# Variants of a minibinder against a Sulfolobaceae PIN domain protein

The binder covered a largely helical surface of a PIN domain-containing protein from Sulfolobaceae, where aliphatic and tyrosine side chains lay among charged residues and short loops.

Target sequence: MKYYIDTSLAIALVNEKDPNHEVALKTYPNDGKKVISKIVLAEMYSVYSRKLNLTDEELEAIVNYTLSKCGCEIEEVDLGKVIDLAIKISSKVKLKTLDLLHLSASIILDSEILSLDNEILEAKNKIRK

Starting binder, 63 residues in three helices: NIELDILAQQLDTMHPMIMDAFNESDEEADRLDSSGEFDTLLRNFRKVFKRYRQVKAAIEAAQ

Predicted complex (target, then binder):
Amino acid sequence: MKYYIDTSLAIALVNEKDPNHEVALKTYPNDGKKVISKIVLAEMYSVYSRKLNLTDEELEAIVNYTLSKCGCEIEEVDLGKVIDLAIKISSKVKLKTLDLLHLSASIILDSEILSLDNEILEAKNKIRK
Amino acid sequence: NIELDILAQQLDTMHPMIMDAFNESDEEADRLDSSGEFDTLLRNFRKVFKRYRQVKAAIEAAQ
Repeated sequence: MKYYIDTSLAIALVNEKDPNHEVALKTYPNDGKKVISKIVLAEMYSVYSRKLNLTDEELEAIVNYTLSKCGCEIEEVDLGKVIDLAIKISSKVKLKTLDLLHLSASIILDSEILSLDNEILEAKNKIRK
Repeated sequence: NIELDILAQQLDTMHPMIMDAFNESDEEADRLDSSGEFDTLLRNFRKVFKRYRQVKAAIEAAQ
């Protein structure tokens, strides 16, 4: 099974003081391949850099530590195709832009999206038909 | 691998200290930063993580 990990789940998993840390531990499967797209990567850089005054090298280290602890790999995806799919499904799923892009990337990568946000998880079911 | 385990433990020790600043208000973050100790922590984390990646890559290349 291949899983697409959204940004908030990854950060909650590695941050023991995150309010959702325990839920993240229970949600995160022991087996299977865990992937992110560069969209998740960019969001993670943004989340850390907005909260901490980091050099580029420090930011890179913290981001890559997060990926290492999650056991996540970056999988390449055609971002043009992700955007095209996001536009196509937008009216059915009614997600915010980044969540819509994450769901779309997970579909193109033939992966099951894992998220702390039930709206994203429910949105996947709407497009299975 | 003993060296990889030691490096991982060092990262696991430092990371919660970094996340204290990430989780705190701006007032508490300013207090942590006032002595230069937080900058030193970040620099050490980066150095240990760089070594961790080098050792991990060497082990994987040997397999």

All structures and binding outcomes were computer predictions, and none was measured.

At the start, binder helix 1 set Leu11 and His15 against target Tyr65, and Phe22 against target Val47, Tyr48, Lys51 and Leu52. From helix 3, Phe45 and Phe49 covered target Ala61 and Tyr65. The starting design served as the first running best.

## 1. D12I and D39R

Together, D12I and D39R reduced predicted binding and were discarded. Binder Asp12 had formed a hydrogen bond to target Tyr65 and a salt bridge with Lys69, while binder Asp39 only grazed target Glu58. Isoleucine can form neither bond, but the variant could not be placed reliably, and neither mutation could be singled out.

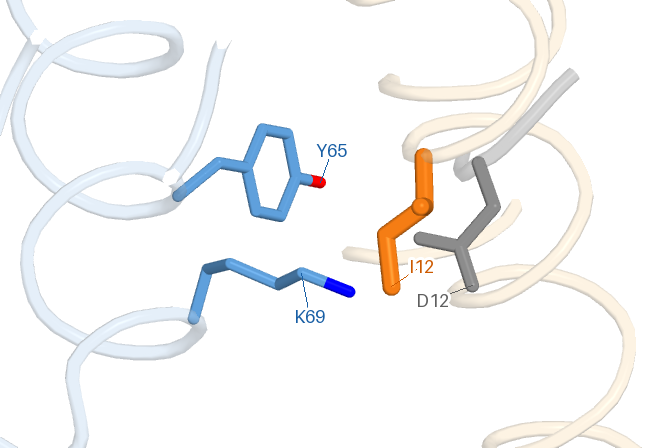
D12I beside target Tyr65 and Lys69, with the old side chain gray, the new one orange and target residues blue. These views use one predicted model apiece and draw its polar contacts as dashes; a bond that most other predictions lack is treated as absent in the text.

## 2. F22N and F38S

The modelled interaction became much weaker with F22N and F38S, so the starting design stood. Binder Phe22 had nestled among target Val47, Tyr48, Lys51 and Leu52, whereas binder Phe38 had merely brushed Leu52. No dependable binding mode emerged. Both rings gave way to small polar groups, and the well-packed Phe22 was plausibly the greater loss.

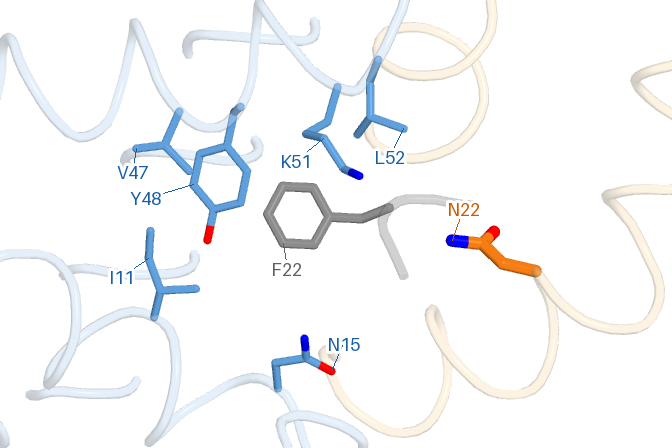
F22N overlaid on the earlier pose, with target Ile11, Asn15, Val47, Tyr48, Lys51 and Leu52.

## 3. L42E and F49L

The pair L42E and F49L was predicted to impair binding and was dropped. In binder helix 3, Leu42 had rested on target Leu54 and Glu58, and Phe49 on target Ala61, Asn64 and Tyr65. The new contacts were uncertain. Repulsion from Glu58, loss of aromatic packing, or both could have been responsible.

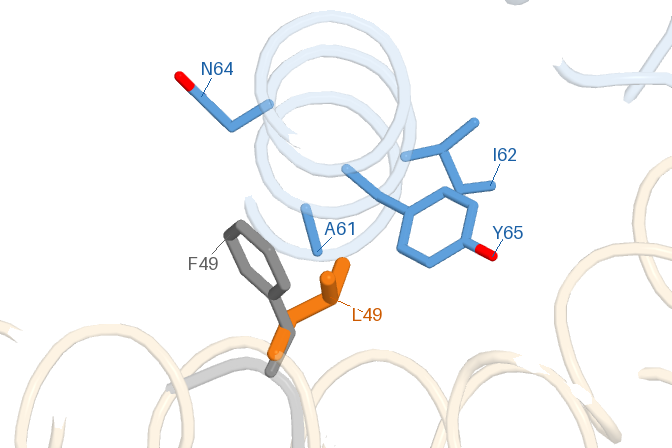
F49L overlaid on the earlier pose, with target Ala61, Ile62, Asn64 and Tyr65.

## 4. L42M

L42M improved predicted binding, and this variant became the running best. Methionine kept leucine's contacts with target Leu54 and Glu58. Binder Ile18 gained packing against target Ile62, as did binder Phe38 against target Leu54, although binder Met19 left target Tyr48. The flexible, unbranched side chain may have let neighboring hydrophobic groups settle closer.

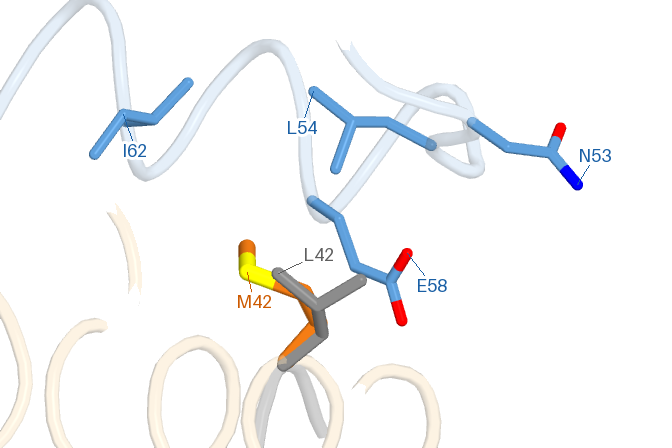
L42M with target Asn53, Leu54, Glu58 and Ile62.

## 5. H15G

H15G was expected to reduce affinity and was not kept. In binder helix 1, histidine had lain against target Val14 and Tyr65, whereas glycine scarcely reached Tyr65. That tyrosine also lost its hydrogen bond with binder Asp12 and its packing with binder Phe49. New contacts from binder Met19 to target Val14, Tyr48 and Ile62 apparently failed to compensate, and glycine may also have loosened the helix.

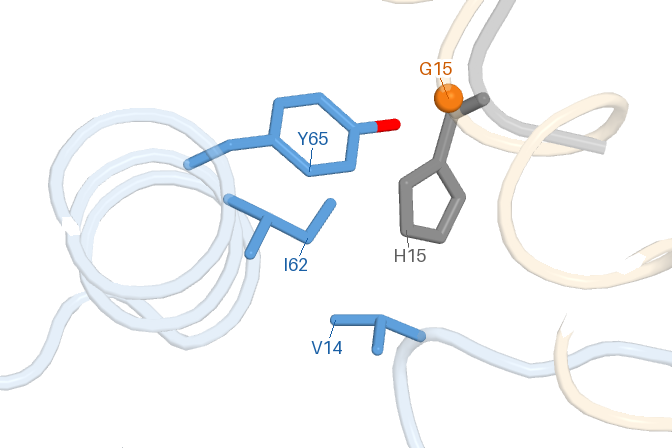
H15G with target Val14, Ile62 and Tyr65.

## 6. F38W

Predicted binding was essentially unchanged by F38W, and the running best retained Phe38. Tryptophan still packed against target Leu52 but exchanged the Leu54 contact for a hydrogen bond to the Asn53 backbone. The bond offered by the indole seemed roughly to offset the lost packing.

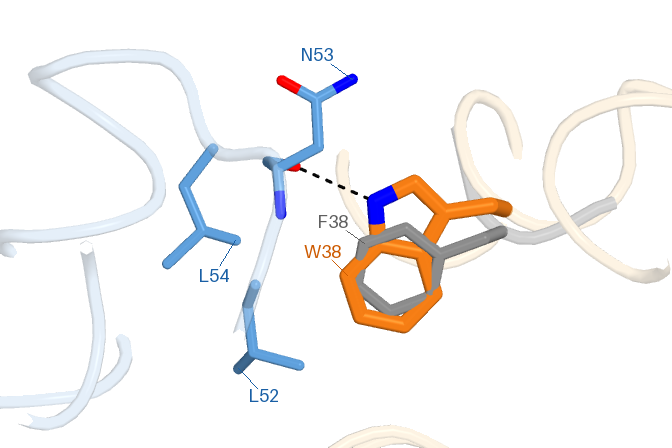
F38W with target Leu52, Asn53 and Leu54.

## 7. F22E

F22E sharply reduced predicted binding and was rejected. In the running best, binder Phe22 contacted target Ile11, Val47, Tyr48, Lys51 and Leu52. Glutamate left no credible docked arrangement, probably because this mostly nonpolar pocket disfavors a buried charge, even with a lysine nearby.

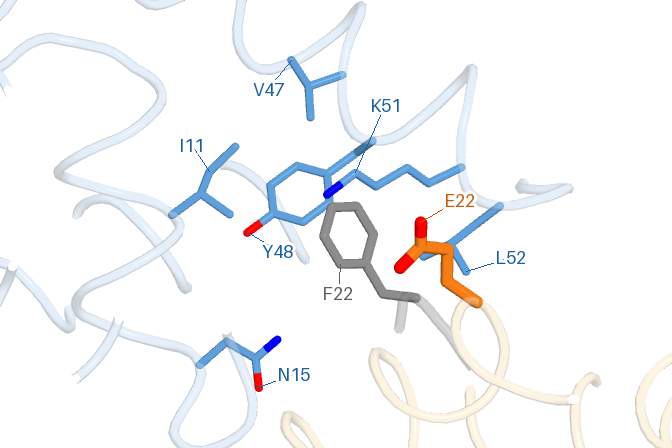
F22E with target Ile11, Asn15, Val47, Tyr48, Lys51 and Leu52.

## 8. I18L

I18L was predicted to impair binding severely, so Ile18 stayed. This helix 1 residue had packed against target Ile62, and with leucine the binder's placement became uncertain. Since the two side chains are isomers, the position seemed to depend on branching and shape as well as hydrophobicity.

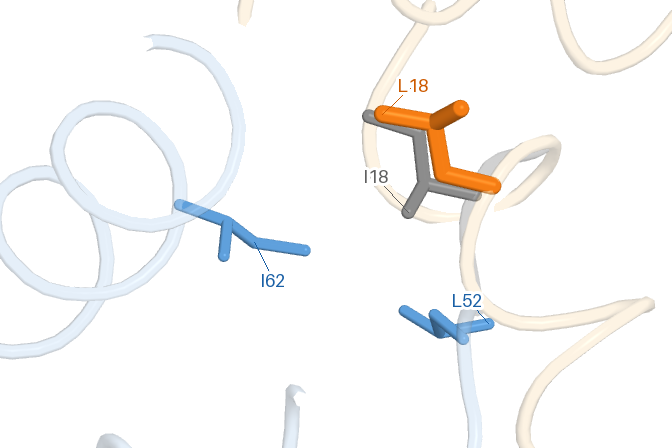
I18L with target Leu52 and Ile62.

## 9. I18E and F22Y

Combining I18E with F22Y greatly weakened the modelled interaction, and neither was retained. No reliable complex was obtained. Glutamate would have brought a charge against target Ile62, and tyrosine a hydroxyl into the pocket around target Val47 and Tyr48. Either could have disrupted nonpolar packing.

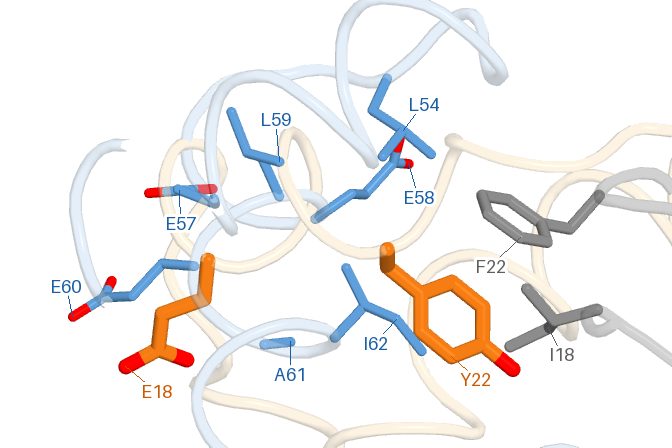
F22Y and I18E overlaid on the earlier pose, with target residues including Leu54, Glu58 and Ile62.

## 10. D33S

D33S was expected to enhance affinity greatly and was carried forward with L42M. In binder helix 2, Asp33 had made only glancing contact with target Asn53. Serine packed against target Leu52 and Asn53 and hydrogen-bonded to both the backbone and side chain of Asn53.

Nearby, target Lys51 gained a salt bridge with binder Asp26 and packing with binder Ala29, while a backbone hydrogen bond linked binder Asp30 to target Asn53. Binder Asp20 lost its packing against target Lys17. The small, neutral serine probably let helix 2 sit closer to the target loop.

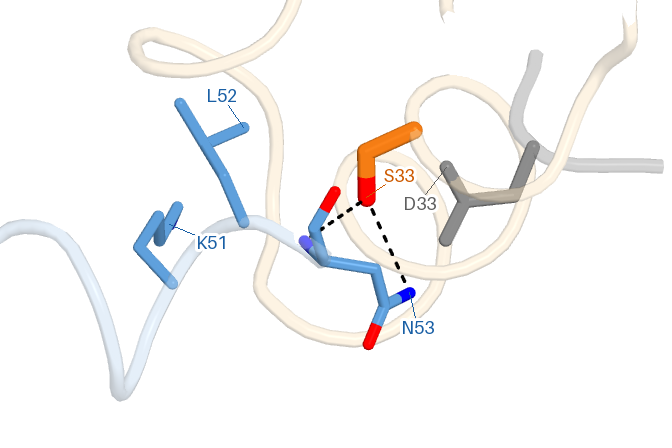
D33S with target Lys51, Leu52 and Asn53, the old binder overlaid on the new pose.

## 11. A29G

With A29G, predicted binding was reduced, and the running best stood. Binder Ala29 had pressed against target Lys51, which glycine hardly reached. Removing the methyl group likely cost both packing and some stability in helix 2.

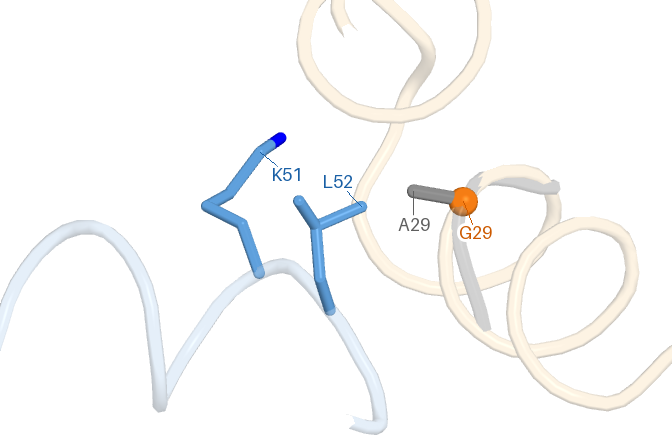
A29G with target Lys51 and Leu52.

## 12. E24D

E24D made the modelled interaction far weaker and was discarded. Binder Glu24, in the loop before helix 2, had shared a backbone hydrogen bond with target Lys51, whereas aspartate made no lasting contact. Binder Asp26 and Ala29 also lost their contacts with Lys51, and binder Asp30 its backbone hydrogen bond with target Asn53. As the charge was conserved, the shorter side chain may have altered the loop's conformation and displaced helix 2.

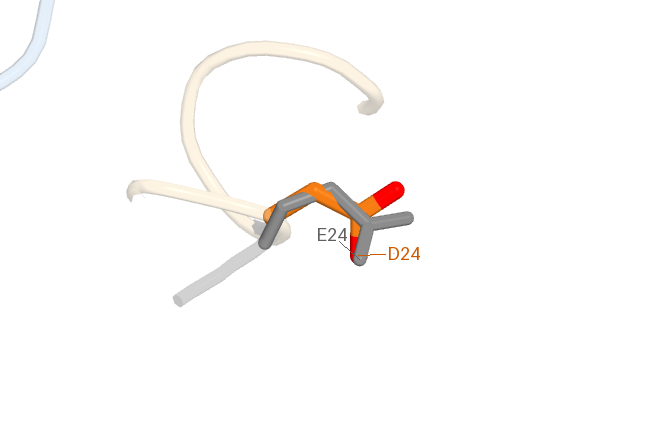
E24D, with no target residue close enough to be drawn.

## 13. D12E and A21V

D12E and A21V were jointly predicted to improve binding, and both entered the running best. Binder Glu12 only skimmed target Tyr65, giving up aspartate's bonds to Tyr65 and Lys69. Also in helix 1, Val21 packed against target Leu52, which alanine had scarcely met. Binder Met19 regained target Tyr48, and binder Arg46 reached target Ala61. Added nonpolar packing may have outweighed the lost polar bonds, but neither mutation was tested alone.

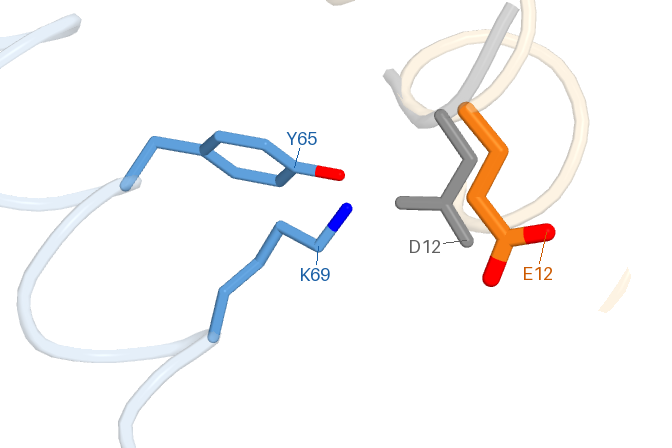
D12E with target Tyr65 and Lys69.

## 14. D26Q and D39K

D26Q with D39K left expected affinity about the same, and the pair was not adopted. Binder Gln26 replaced the salt bridge to target Lys51 with packing against it and hydrogen bonds to the Arg50 and Lys51 backbones. Binder Asp30 lost a hydrogen bond to target Asn53, and binder Lys39, like the aspartate, remained marginal to target Glu58. Gains and losses appeared to cancel.

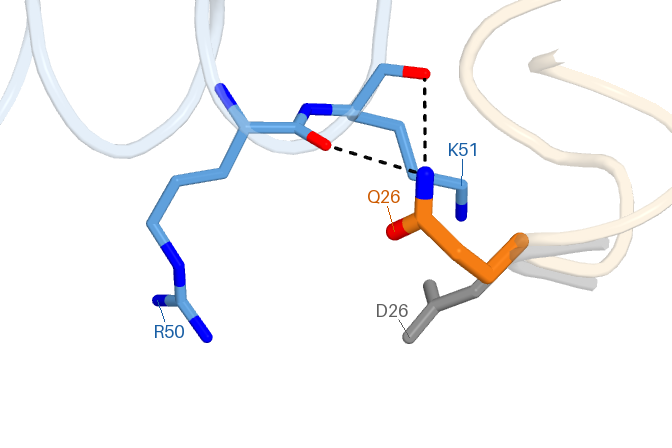
D26Q with target Arg50 and Lys51.

## 15. F38H

Predicted binding fell with F38H, so phenylalanine was kept. Binder Phe38 had covered target Leu52 and Leu54, while histidine made only faint contact with these and Asn53. Binder Met19 also lost target Tyr48. The smaller, more polar ring was probably a poorer partner for the leucines than phenylalanine or tryptophan.

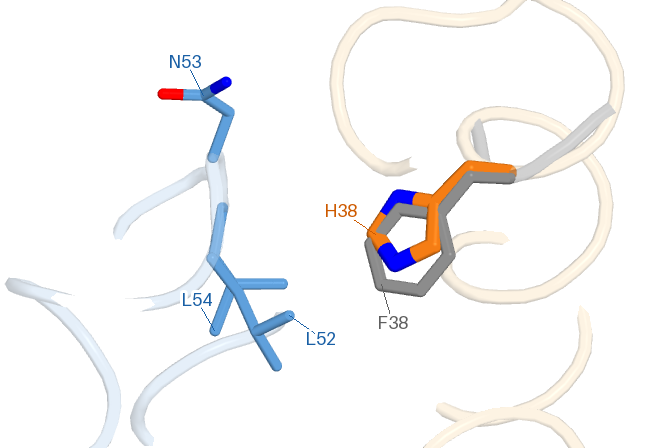
F38H with target Leu52, Asn53 and Leu54.

## 16. E12I and E24D

The variant carrying E12I and E24D was expected to reduce affinity substantially and was rejected. Binder Glu12 had had little contact with target Tyr65, whereas binder Glu24 supplied the backbone hydrogen bond to target Lys51. The new interface could not be defined. E24D had caused a large loss alone and was probably sufficient here, leaving the effect of E12I unknown.

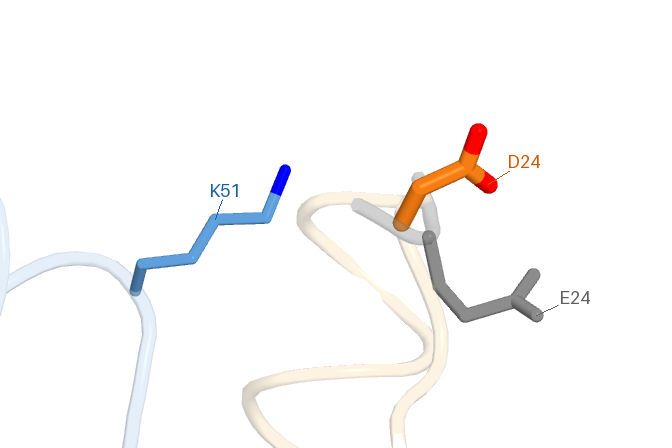
E24D overlaid on the earlier pose, with target Lys51.

## The best design and what the predictions favored

The best design was variant 13, which carried D12E, A21V, D33S and L42M. Its predicted binding was greatly improved over the start.

Final sequence: NIELDILAQQLETMHPMIMDVFNESDEEADRLSSSGEFDTLMRNFRKVFKRYRQVKAAIEAAQ

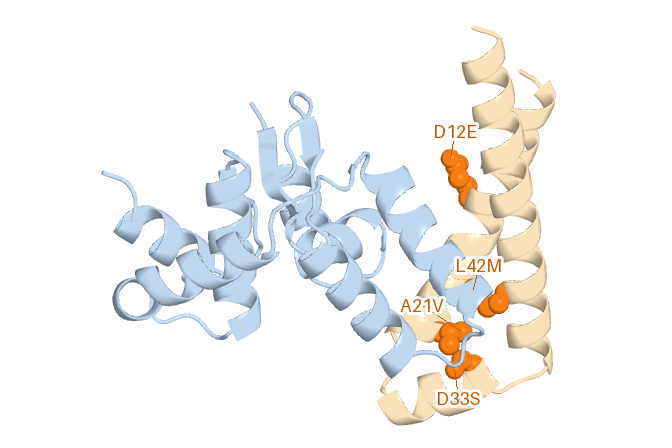
The final complex, with the target pale blue, the binder pale orange and side chains that differ from the start as orange spheres.

The predictions favored a closely fitted hydrophobic center: binder Phe22 in the pocket around target Val47 and Tyr48, Ile18 against target Ile62, Met42 against target Leu54, and phenylalanine or tryptophan at position 38 against target Leu52. Val21 added packing there, though its benefit was seen only alongside D12E. Binder Leu11, His15, Phe45 and Phe49 covered target Tyr65, with only His15 tested alone.

Along target Lys51 to Asn53, the models preferred Glu24 in the binder loop, followed by a compact Ala29 and a small, hydrogen-bonding Ser33. They disfavored glycine at binder positions 15 and 29, charge at 22 and a small polar ring at 38. Even the conservative mutations I18L and E24D carried large predicted penalties, suggesting that this surface needs the appropriate shape as well as suitable chemistry.